# Nanobody variants against a Nocardioides DUF6578 protein

The target is a DUF6578 domain-containing protein from Nocardioides, possibly one domain of the full chain. The binder is a 122-residue nanobody.

Target sequence: MDALVWVDAYEVQCCGEPFTVGLNVTWPMSGQLNIAAFMELTGADTAASVSMAVDRHARRAEDTVDHTGTVTRIERYRCRHAQGHVVPGTVEVRPIFEADGWEPEEDGVDFVGYLVTLTDIQRAVEG

Starting binder: QVQLVESGGGSAQPGGSLRLSCAVSGSISGIVQLGWFRQAPGKQRELVARIFVVNGKTNYADSVKGRFTISRDNGWNTVYLQSNSLKPEDSAVYYCNVADQSGYYGISVYYWGQGTQVTVSS

In silico complex, binder last:
């Protein structure tokens, strides 16, 4: 079963590890997504397909659950912001094989994160 | 809304120091990251320093390590850049920025200040 998972730049740069296509990962994830925010970045169809986001800093433990899965696709997202909103028409998406949270800076274009496809996704059960 | 106002820029001689400040106002409770970037004429904007709210970790560009220090007040209302041992290549417009995750699991949006000029004589 495939899942689309958001990995925010903050999560990787603060507290995450580099990852690549083919890597098996165990990530804490939340399904409590703000679809409106994703619609600004990804458009409606992609936003509707995103199931979870990596969240290593949830205030309530019941809001996140570890999931394992295999990385099969990574898309890097960049865009411009104005007053905390995505500037329409500025979103750049690029498929990549390795994600390390380092991105070359470009004038006014913010690295915002990765959209990751995981296969064989399995929820860890707290015992 | 978050508003950012940089100050403390100006002219310095090589080897000198400047302390940049960024006043952060508005709805600051969702801010997860604050940073300083700079842009020299004809060059791309580059990271100088950032600090993460959750744990206080910092990142620095290699070109400023050991010379520049990012810091903040206890309430995260002001972030600073102490810029020591200045070189002509540090001349640039310096921008404060923040990443904000108010009400949004897993997605950050960015705010940028207007910038403050630092000029180091050659």
């Amino acid at each position: 079963m495939d899942a689309l998972v958001w990995v925010d730049a903050y999560e990787v740069q603060c507290c995450g590890e580099p990852f690549t296509v083919g890597l098996n990962v165990t990530w804490p994830m939340s399904g409590q997504l703000n679809i409106a925010a994703f619609m600004e970045l990804t458009g409606a169809d992609t936003a509707a397909s995103v199931s979870m986001a990596v969240d290593r800093h949830a205030r309530r433990a019941e809001d996140t659950v570890d999931h394992t899965g295999t990385v099969t696709r990574i898309e890097r997202y960049r865009c411009r912001h104005a007053q905390g909103h995505v500037v329409p028409g500025t979103v750049e998406v690029r498929p990549i094989f390795e994600a390390d949270g380092w991105e070359p800076e470009e004038d006014g274009v913010d690295f915002v994160g990765y959209l990751v496809t995981l296969t064989d996704i399995q929820r860890a059960v707290e015992g | 809304q978050v508003q950012l106002v940089e100050s403390g820029g100006g002219s310095a001689q090589p080897g000198g120091s400047l302390r940049l400040s960024c006043a952060v106002s508005g709805s600051i409770s969702g801010i997860v990251q604050l940073g300083w970037f700079r842009q020299a004429p004809g060059k791309q904007r580059e990271l100088v320093a950032r600090i993460f709210v959750v744990n206080g970790k910092t990142n620095y560009a290699d070109s400023v390590k050991g010379r520049f220090t990012i810091s903040r007040d206890n309430g995260w209302n002001t972030v600073y850049l102490q810029s020591n041992s200045l070189k002509p290549e540090d001349s640039a417009v310096y921008y404060c920025n923040v990443a904000d995750q108010s009400g949004y699991y897993g997605i950050s949006v960015y705010y940028w200040g207007q910038g403050t000029q630092v000029t180091v004589s050659s």

The site includes strand residues such as Asp8, Asp110 and Val112, helical residues such as Tyr10, Phe38 and Leu41, and loops carrying His81, Glu105 and Asp107. Numbering is sequential along each chain and follows no antibody scheme.

All structures and binding effects are predictions, not measurements, and may be mistaken. Each variant is built on and compared with the baseline, the best design up to that point.

## 1. Ser108Pro + Tyr110Phe

The Ser108Pro + Tyr110Phe variant is predicted to associate far less readily than the baseline. In the starting CDR3, Ser108 hydrogen-bonds to target Asp8 through both backbone and side chain. Binder Tyr110 rests against target His81, Asp110 and Val112 and hydrogen-bonds to the backbone of target Phe111. The variant has no reliable pose. Proline lacks serine's hydroxyl and backbone NH, and phenylalanine lacks tyrosine's hydroxyl, but this pair cannot show which loss matters.

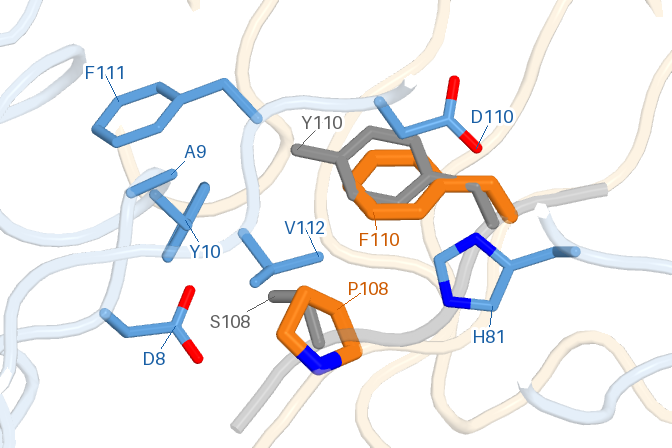
Ser108Pro + Tyr110Phe near target Asp8, His81 and Phe111, with old side chains in gray, new ones in orange and target residues in blue. Each close-up shows one of several predicted models, with close polar atoms joined by dashes; the text follows the consensus of the predictions, so the two can differ.

## 2. Ser108Gly

With Ser108Gly in place, the binder falls far below the baseline in predicted binding. Its position on the target becomes uncertain. Glycine keeps the backbone NH but removes the hydroxyl and loosens the loop, which suggests that a backbone bond to target Asp8 is insufficient by itself.

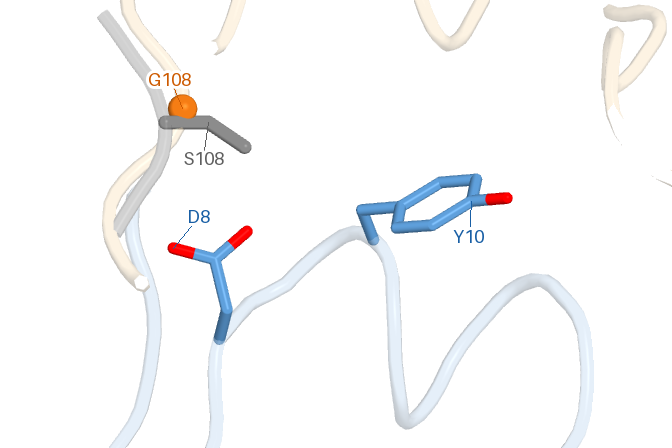
Ser108Gly beside target Asp8 and Tyr10.

## 3. Tyr110Phe

Calculations indicate that Tyr110Phe is roughly neutral toward complex formation. The ring stays against target His81 and Asp110 but loses Val112 and the bond to Phe111. Binder Tyr104 gains contact with target Gln32, while binder Tyr105 loses Gln32 and Asp63. The hydroxyl at 110 appears dispensable, pointing to Ser108Pro as the main liability in variant 1. The baseline keeps tyrosine.

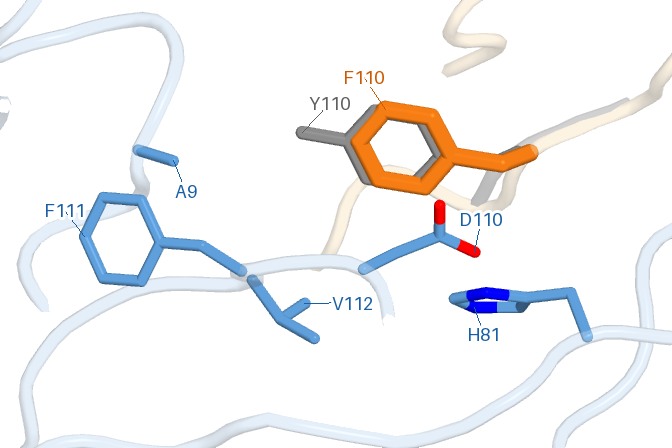
Tyr110Phe among target His81, Asp110, Phe111 and Val112.

## 4. Phe52Pro + Tyr110Phe

Assessed together, Phe52Pro + Tyr110Phe give a binder predicted to underperform the baseline. No dependable pose emerges. Binder Phe52, in CDR2, normally lies against target Tyr10, Gln13 and Cys14. Because Tyr110Phe alone is neutral, the likely cause is proline, which removes that aromatic surface and may distort the backbone.

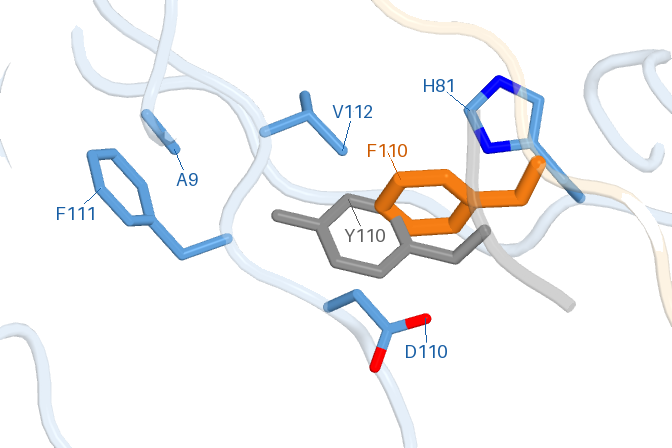
The Tyr110Phe change of this pair, near target His81, Asp110 and Val112.

## 5. Phe52Ser

Phe52Ser weakens the modelled interaction. Serine forms a hydrogen bond to target Tyr10 but gives up the ring's packing against Tyr10, Gln13 and Cys14. A small polar group apparently cannot repay the loss of that broad contact.

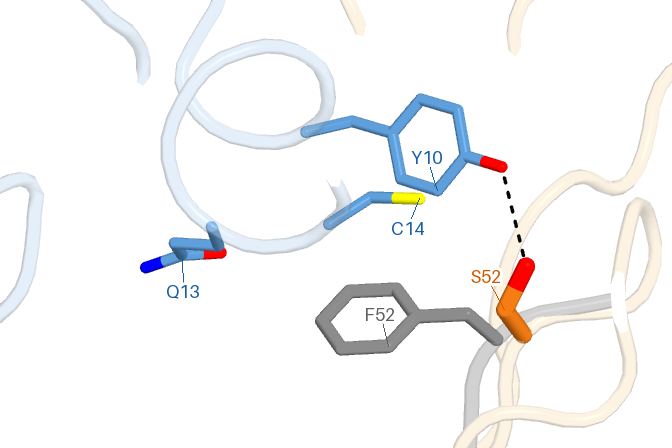
Phe52Ser facing target Tyr10, Gln13 and Cys14.

## 6. Tyr110His

The Tyr110His variant is expected to associate about as readily as the baseline. Like phenylalanine, histidine keeps target His81 and Asp110 while losing Val112 and the Phe111 bond. The backbone of binder Gly103 gains a hydrogen bond to target Asn34, and binder Tyr105 loses its bond to target Asp63. A flat ring seems to suffice, even a polar one. The starting design remains the baseline.

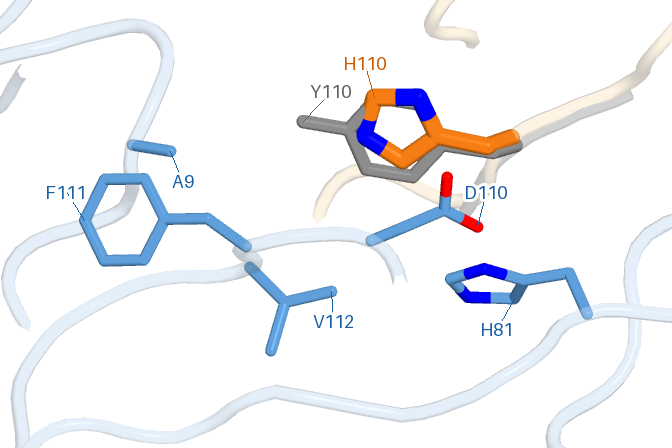
Tyr110His near target His81, Asp110, Phe111 and Val112.

## 7. Tyr104Asp + Gly106Pro

With Tyr104Asp + Gly106Pro in place, the binder outperforms the baseline in the predictions. Binder Gly106 only grazes target Asp8, whereas proline settles against target Leu33 and Phe38. Position 104 stays marginal, with tyrosine brushing target Asn34 and aspartate brushing Gln32 and Asn34. Binder Arg50 adds packing with target Gln13, and binder Tyr105 loses target Asp55 and Asp63.

Proline plausibly covers a hydrophobic patch and stiffens CDR3, although neither change is tested alone. Both are carried forward.

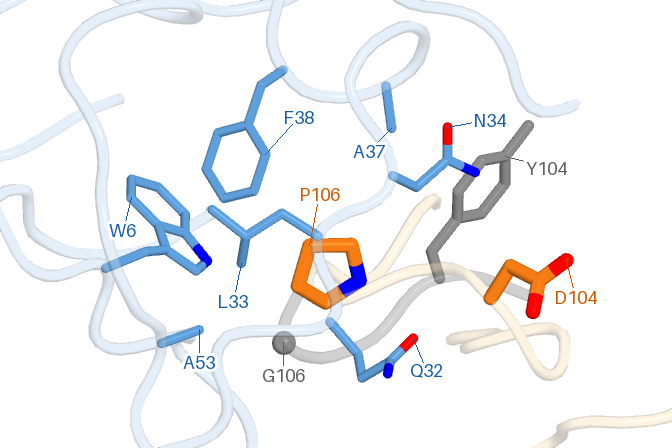
Tyr104Asp + Gly106Pro near target Gln32, Leu33, Asn34 and Phe38.

## 8. Ser108Asp + Tyr111His

Calculations indicate that Ser108Asp + Tyr111His strongly disfavors complex formation. The binder cannot be placed with confidence. Aspartate would set a negative charge beside target Asp8, where serine donates a hydrogen bond, and histidine shrinks the ring that lies on target Gln83 and Gly84. Repulsion fits the earlier sensitivity of binder position 108, but Tyr111His may contribute.

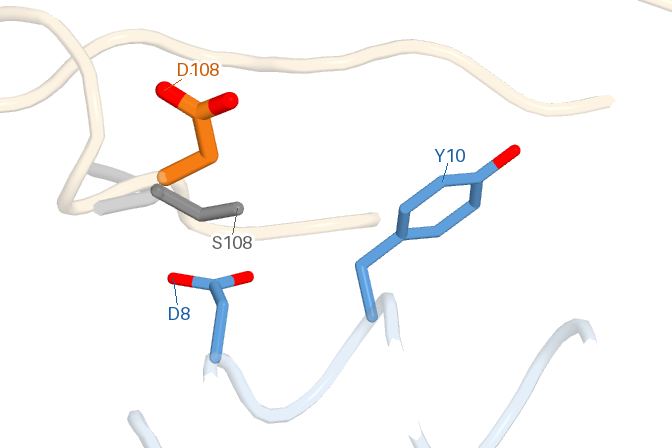
The Ser108Asp change of this pair, beside target Asp8 and Tyr10.

## 9. Tyr110Gly

Tested alone, Tyr110Gly leaves predicted binding far below the baseline. No credible pose remains. Unlike phenylalanine and histidine, glycine offers no ring to target His81 and Asp110, and it adds flexibility. Together, these substitutions suggest that the ring matters much more than its hydroxyl.

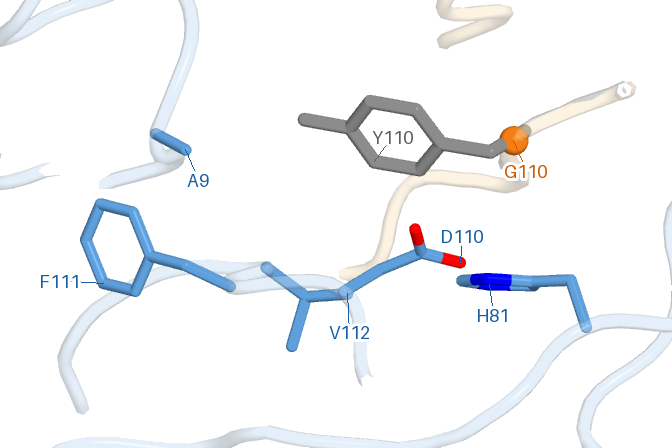
Tyr110Gly laid onto the earlier design's pose, near target His81, Asp110 and Val112.

## 10. Tyr105Asn

Tyr105Asn reinforces the computed interaction. Binder Tyr105, having lost its original partners, now lies against target Asn34, while the smaller asparagine meets target Ala37. Binder Gln101 also gains a backbone hydrogen bond with target Arg59. Removing a bulky ring may let CDR3 seat more comfortably. This variant becomes the baseline.

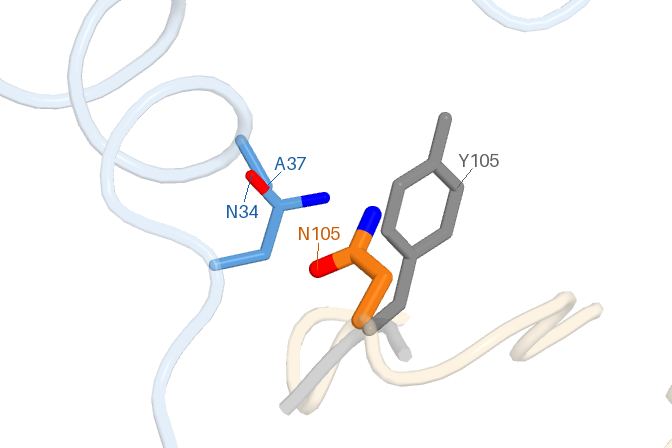
Tyr105Asn near target Asn34 and Ala37.

## 11. Gln33Met + Ala99Gly + Tyr110Phe

The Gln33Met + Ala99Gly + Tyr110Phe variant is predicted to associate more readily than the baseline. In CDR1, Gln33 scarcely reaches target Gln13, whereas methionine lays its nonpolar chain against target Tyr10. Binder position 99 has no persistent contact before or after. Binder Phe110 gives up the bond to target Phe111, keeps His81 and Asp110, and adds Val112, which tyrosine does not contact in this baseline.

The binder also engages the target's acidic loop more fully: Gln44 meets Glu106, Arg45 meets Asp107, and Arg50 forms a salt bridge with Glu105. The gain cannot be assigned to any single change, and all three are kept.

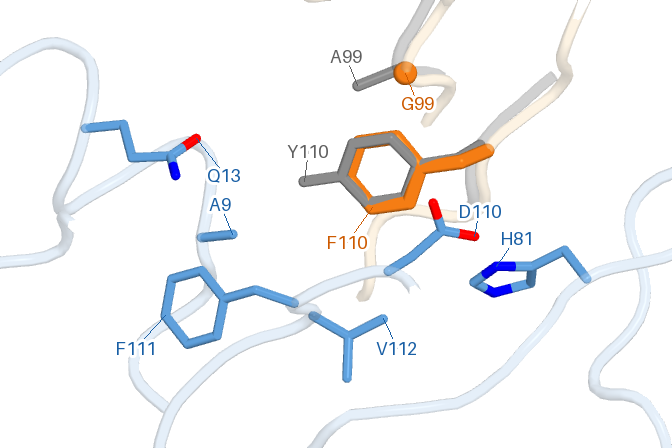
Tyr110Phe and Ala99Gly from this variant, with target Gln13, His81, Asp110 and Val112.

## 12. Ile107Ser

With Ile107Ser in place, the binder is predicted to underperform the baseline by a wide margin. The model finds no trustworthy pose. Binder Ile107 nestles among target Trp6, Ala37, Phe38 and Leu41. Serine is probably too small to fill this hydrophobic cluster and too polar to be buried in it.

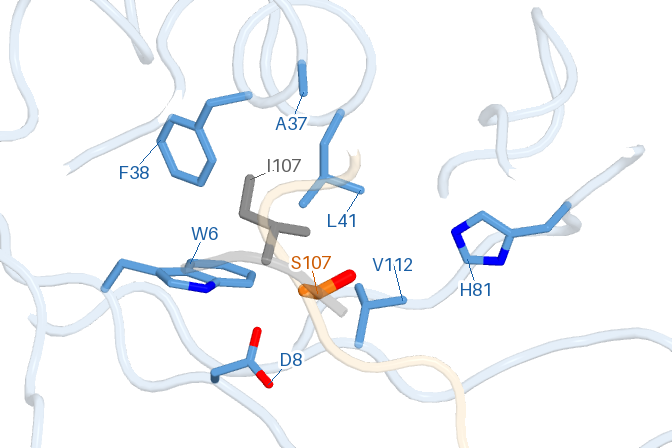
Ile107Ser among target Trp6, Ala37, Phe38 and Leu41.

## 13. Lys57Ser

Calculations indicate that Lys57Ser has little effect on complex formation. Binder Lys57 hydrogen-bonds to the backbone of target Cys14, which serine only skims, and binder Gln44 loses its contact with target Glu106. The lysine bond seems to add little, perhaps because water competes for it. The baseline retains lysine.

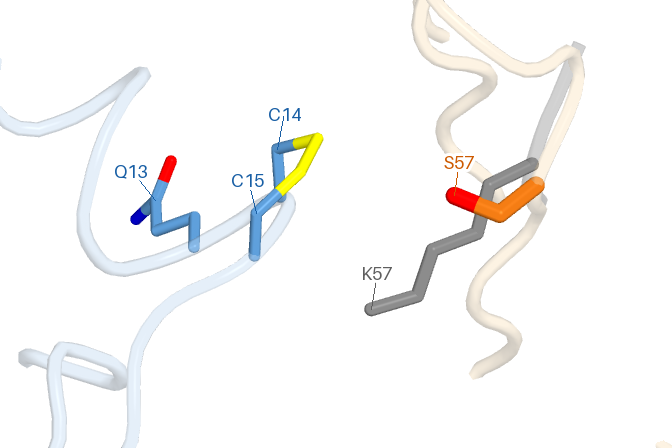
Lys57Ser near target Gln13, Cys14 and Cys15.

## 14. Ile28Thr + Ser102Pro + Asn105Asp

Assessed as a set, Ile28Thr + Ser102Pro + Asn105Asp fall far short of the baseline in modelled binding. The binding pose is unresolved. Binder Ile28 and Ser102 have no lasting target contacts, and binder Asn105 rests on target Asn34 in the current baseline, so the contacts explain little. Proline might bend CDR3 unfavorably, or the added negative charge might suit this acidic target poorly.

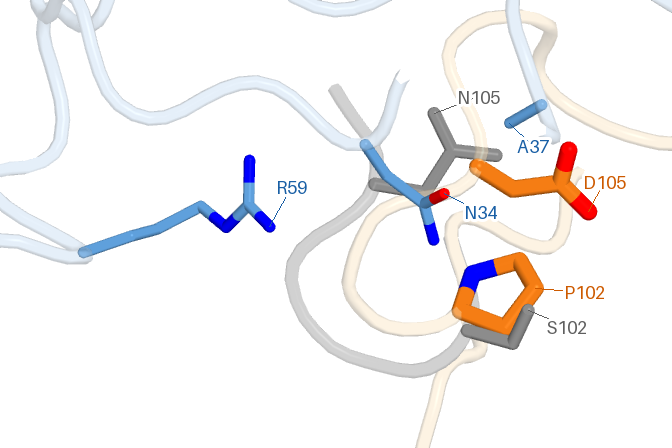
Ser102Pro and Asn105Asp from this variant, laid onto the earlier design's pose near target Asn34, Ala37 and Arg59.

## 15. Phe52Trp + Pro106Trp + Ile107Tyr

Phe52Trp + Pro106Trp + Ile107Tyr severely undermines the predicted interaction. No convincing pose is found. In the baseline, binder Pro106 touches target Phe38 and Ala53 and makes a backbone hydrogen bond with target Trp6, while binder Ile107 and Phe52 occupy their respective patches. Each replacement is larger, so crowding is a reasonable inference, though its location is unknown.

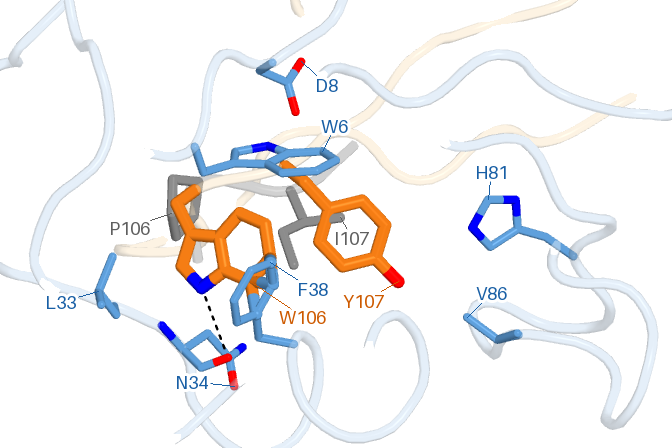
Pro106Trp and Ile107Tyr from this variant, near target Trp6, Leu33, Phe38 and His81.

## 16. Ile28Thr + Val53Ser

The Ile28Thr + Val53Ser variant is computed to associate about as readily as the baseline. Neither binder position holds a target contact before or after. Binder Gln1 gains a hydrogen bond to the backbone of target Gln83, and binder Gln44 loses target Glu106. This tolerance suggests that the CDR3 changes, more than Ile28Thr, account for variant 14. The baseline is unchanged.

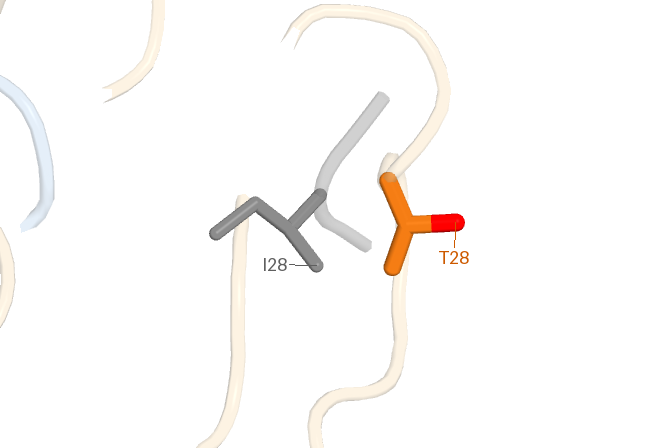
The Ile28Thr change of this pair, with no target residue close enough to be drawn.

## 17. Arg50Asn + Phe52Val + Pro106Phe

With Arg50Asn + Phe52Val + Pro106Phe in place, predicted binding drops far below the baseline. The pose is again uncertain. Asparagine lacks the charge and reach with which binder Arg50 engages target Glu105 and Gln13. Valine offers less surface to target Tyr10, and phenylalanine replaces the compact proline beside target Phe38. Any of these could contribute.

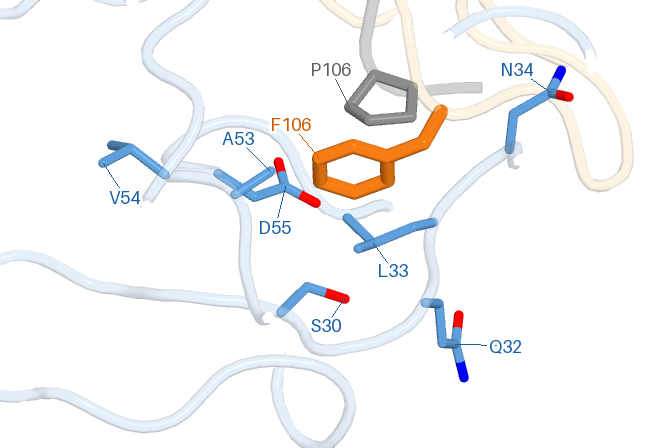
The Pro106Phe change of this variant, near target Gln32, Leu33, Asn34 and Ala53.

## The resulting design

The best design is variant 11, which carries Gln33Met + Ala99Gly + Tyr104Asp + Tyr105Asn + Gly106Pro + Tyr110Phe. It is predicted to bind far better than the starting nanobody, with a confidently modelled interface.

Final binder: QVQLVESGGGSAQPGGSLRLSCAVSGSISGIVMLGWFRQAPGKQRELVARIFVVNGKTNYADSVKGRFTISRDNGWNTVYLQSNSLKPEDSAVYYCNVGDQSGDNPISVFYWGQGTQVTVSS

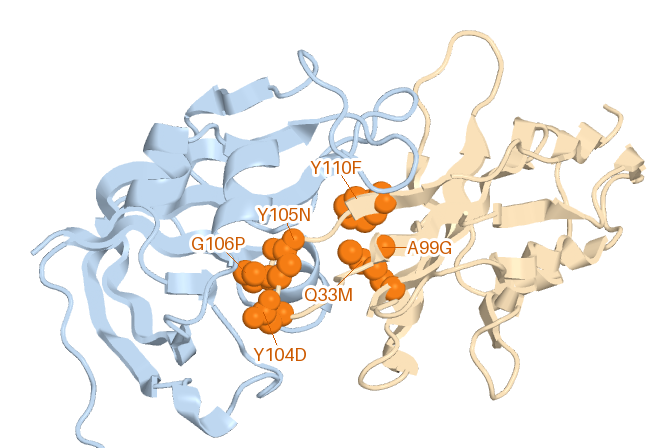
The whole final complex, with the target in pale blue, the binder in pale orange and side chains that differ from the start as orange spheres.

## What the target wants from a binder

The predictions favor a closely fitted CDR3. Binder position 107 calls for a hydrophobic side chain such as isoleucine against target Trp6, Ala37, Phe38 and Leu41. Position 108 favors serine, hydrogen-bonded to target Asp8. Position 110 needs a ring against target His81 and Asp110, with tyrosine, phenylalanine and histidine all serving. Asparagine is preferred to tyrosine at 105, and proline at 106 belongs to a favorable pair.

Outside CDR3, the models favor binder Phe52 against target Tyr10, Gln13 and Cys14. The best design also places binder Met33 on target Tyr10 and binder Arg50 beside target Glu105, though neither is tested alone. Binder positions 28, 53 and 57 tolerate the small polar residues tried.

The predictions argue most directly against serine at binder position 52 or 107 and glycine at 108 or 110. Proline at 52, 102 or 108, aspartate at 105 or 108, and aromatic residues at 106 or 107 are also best avoided, although that evidence comes only from combined changes.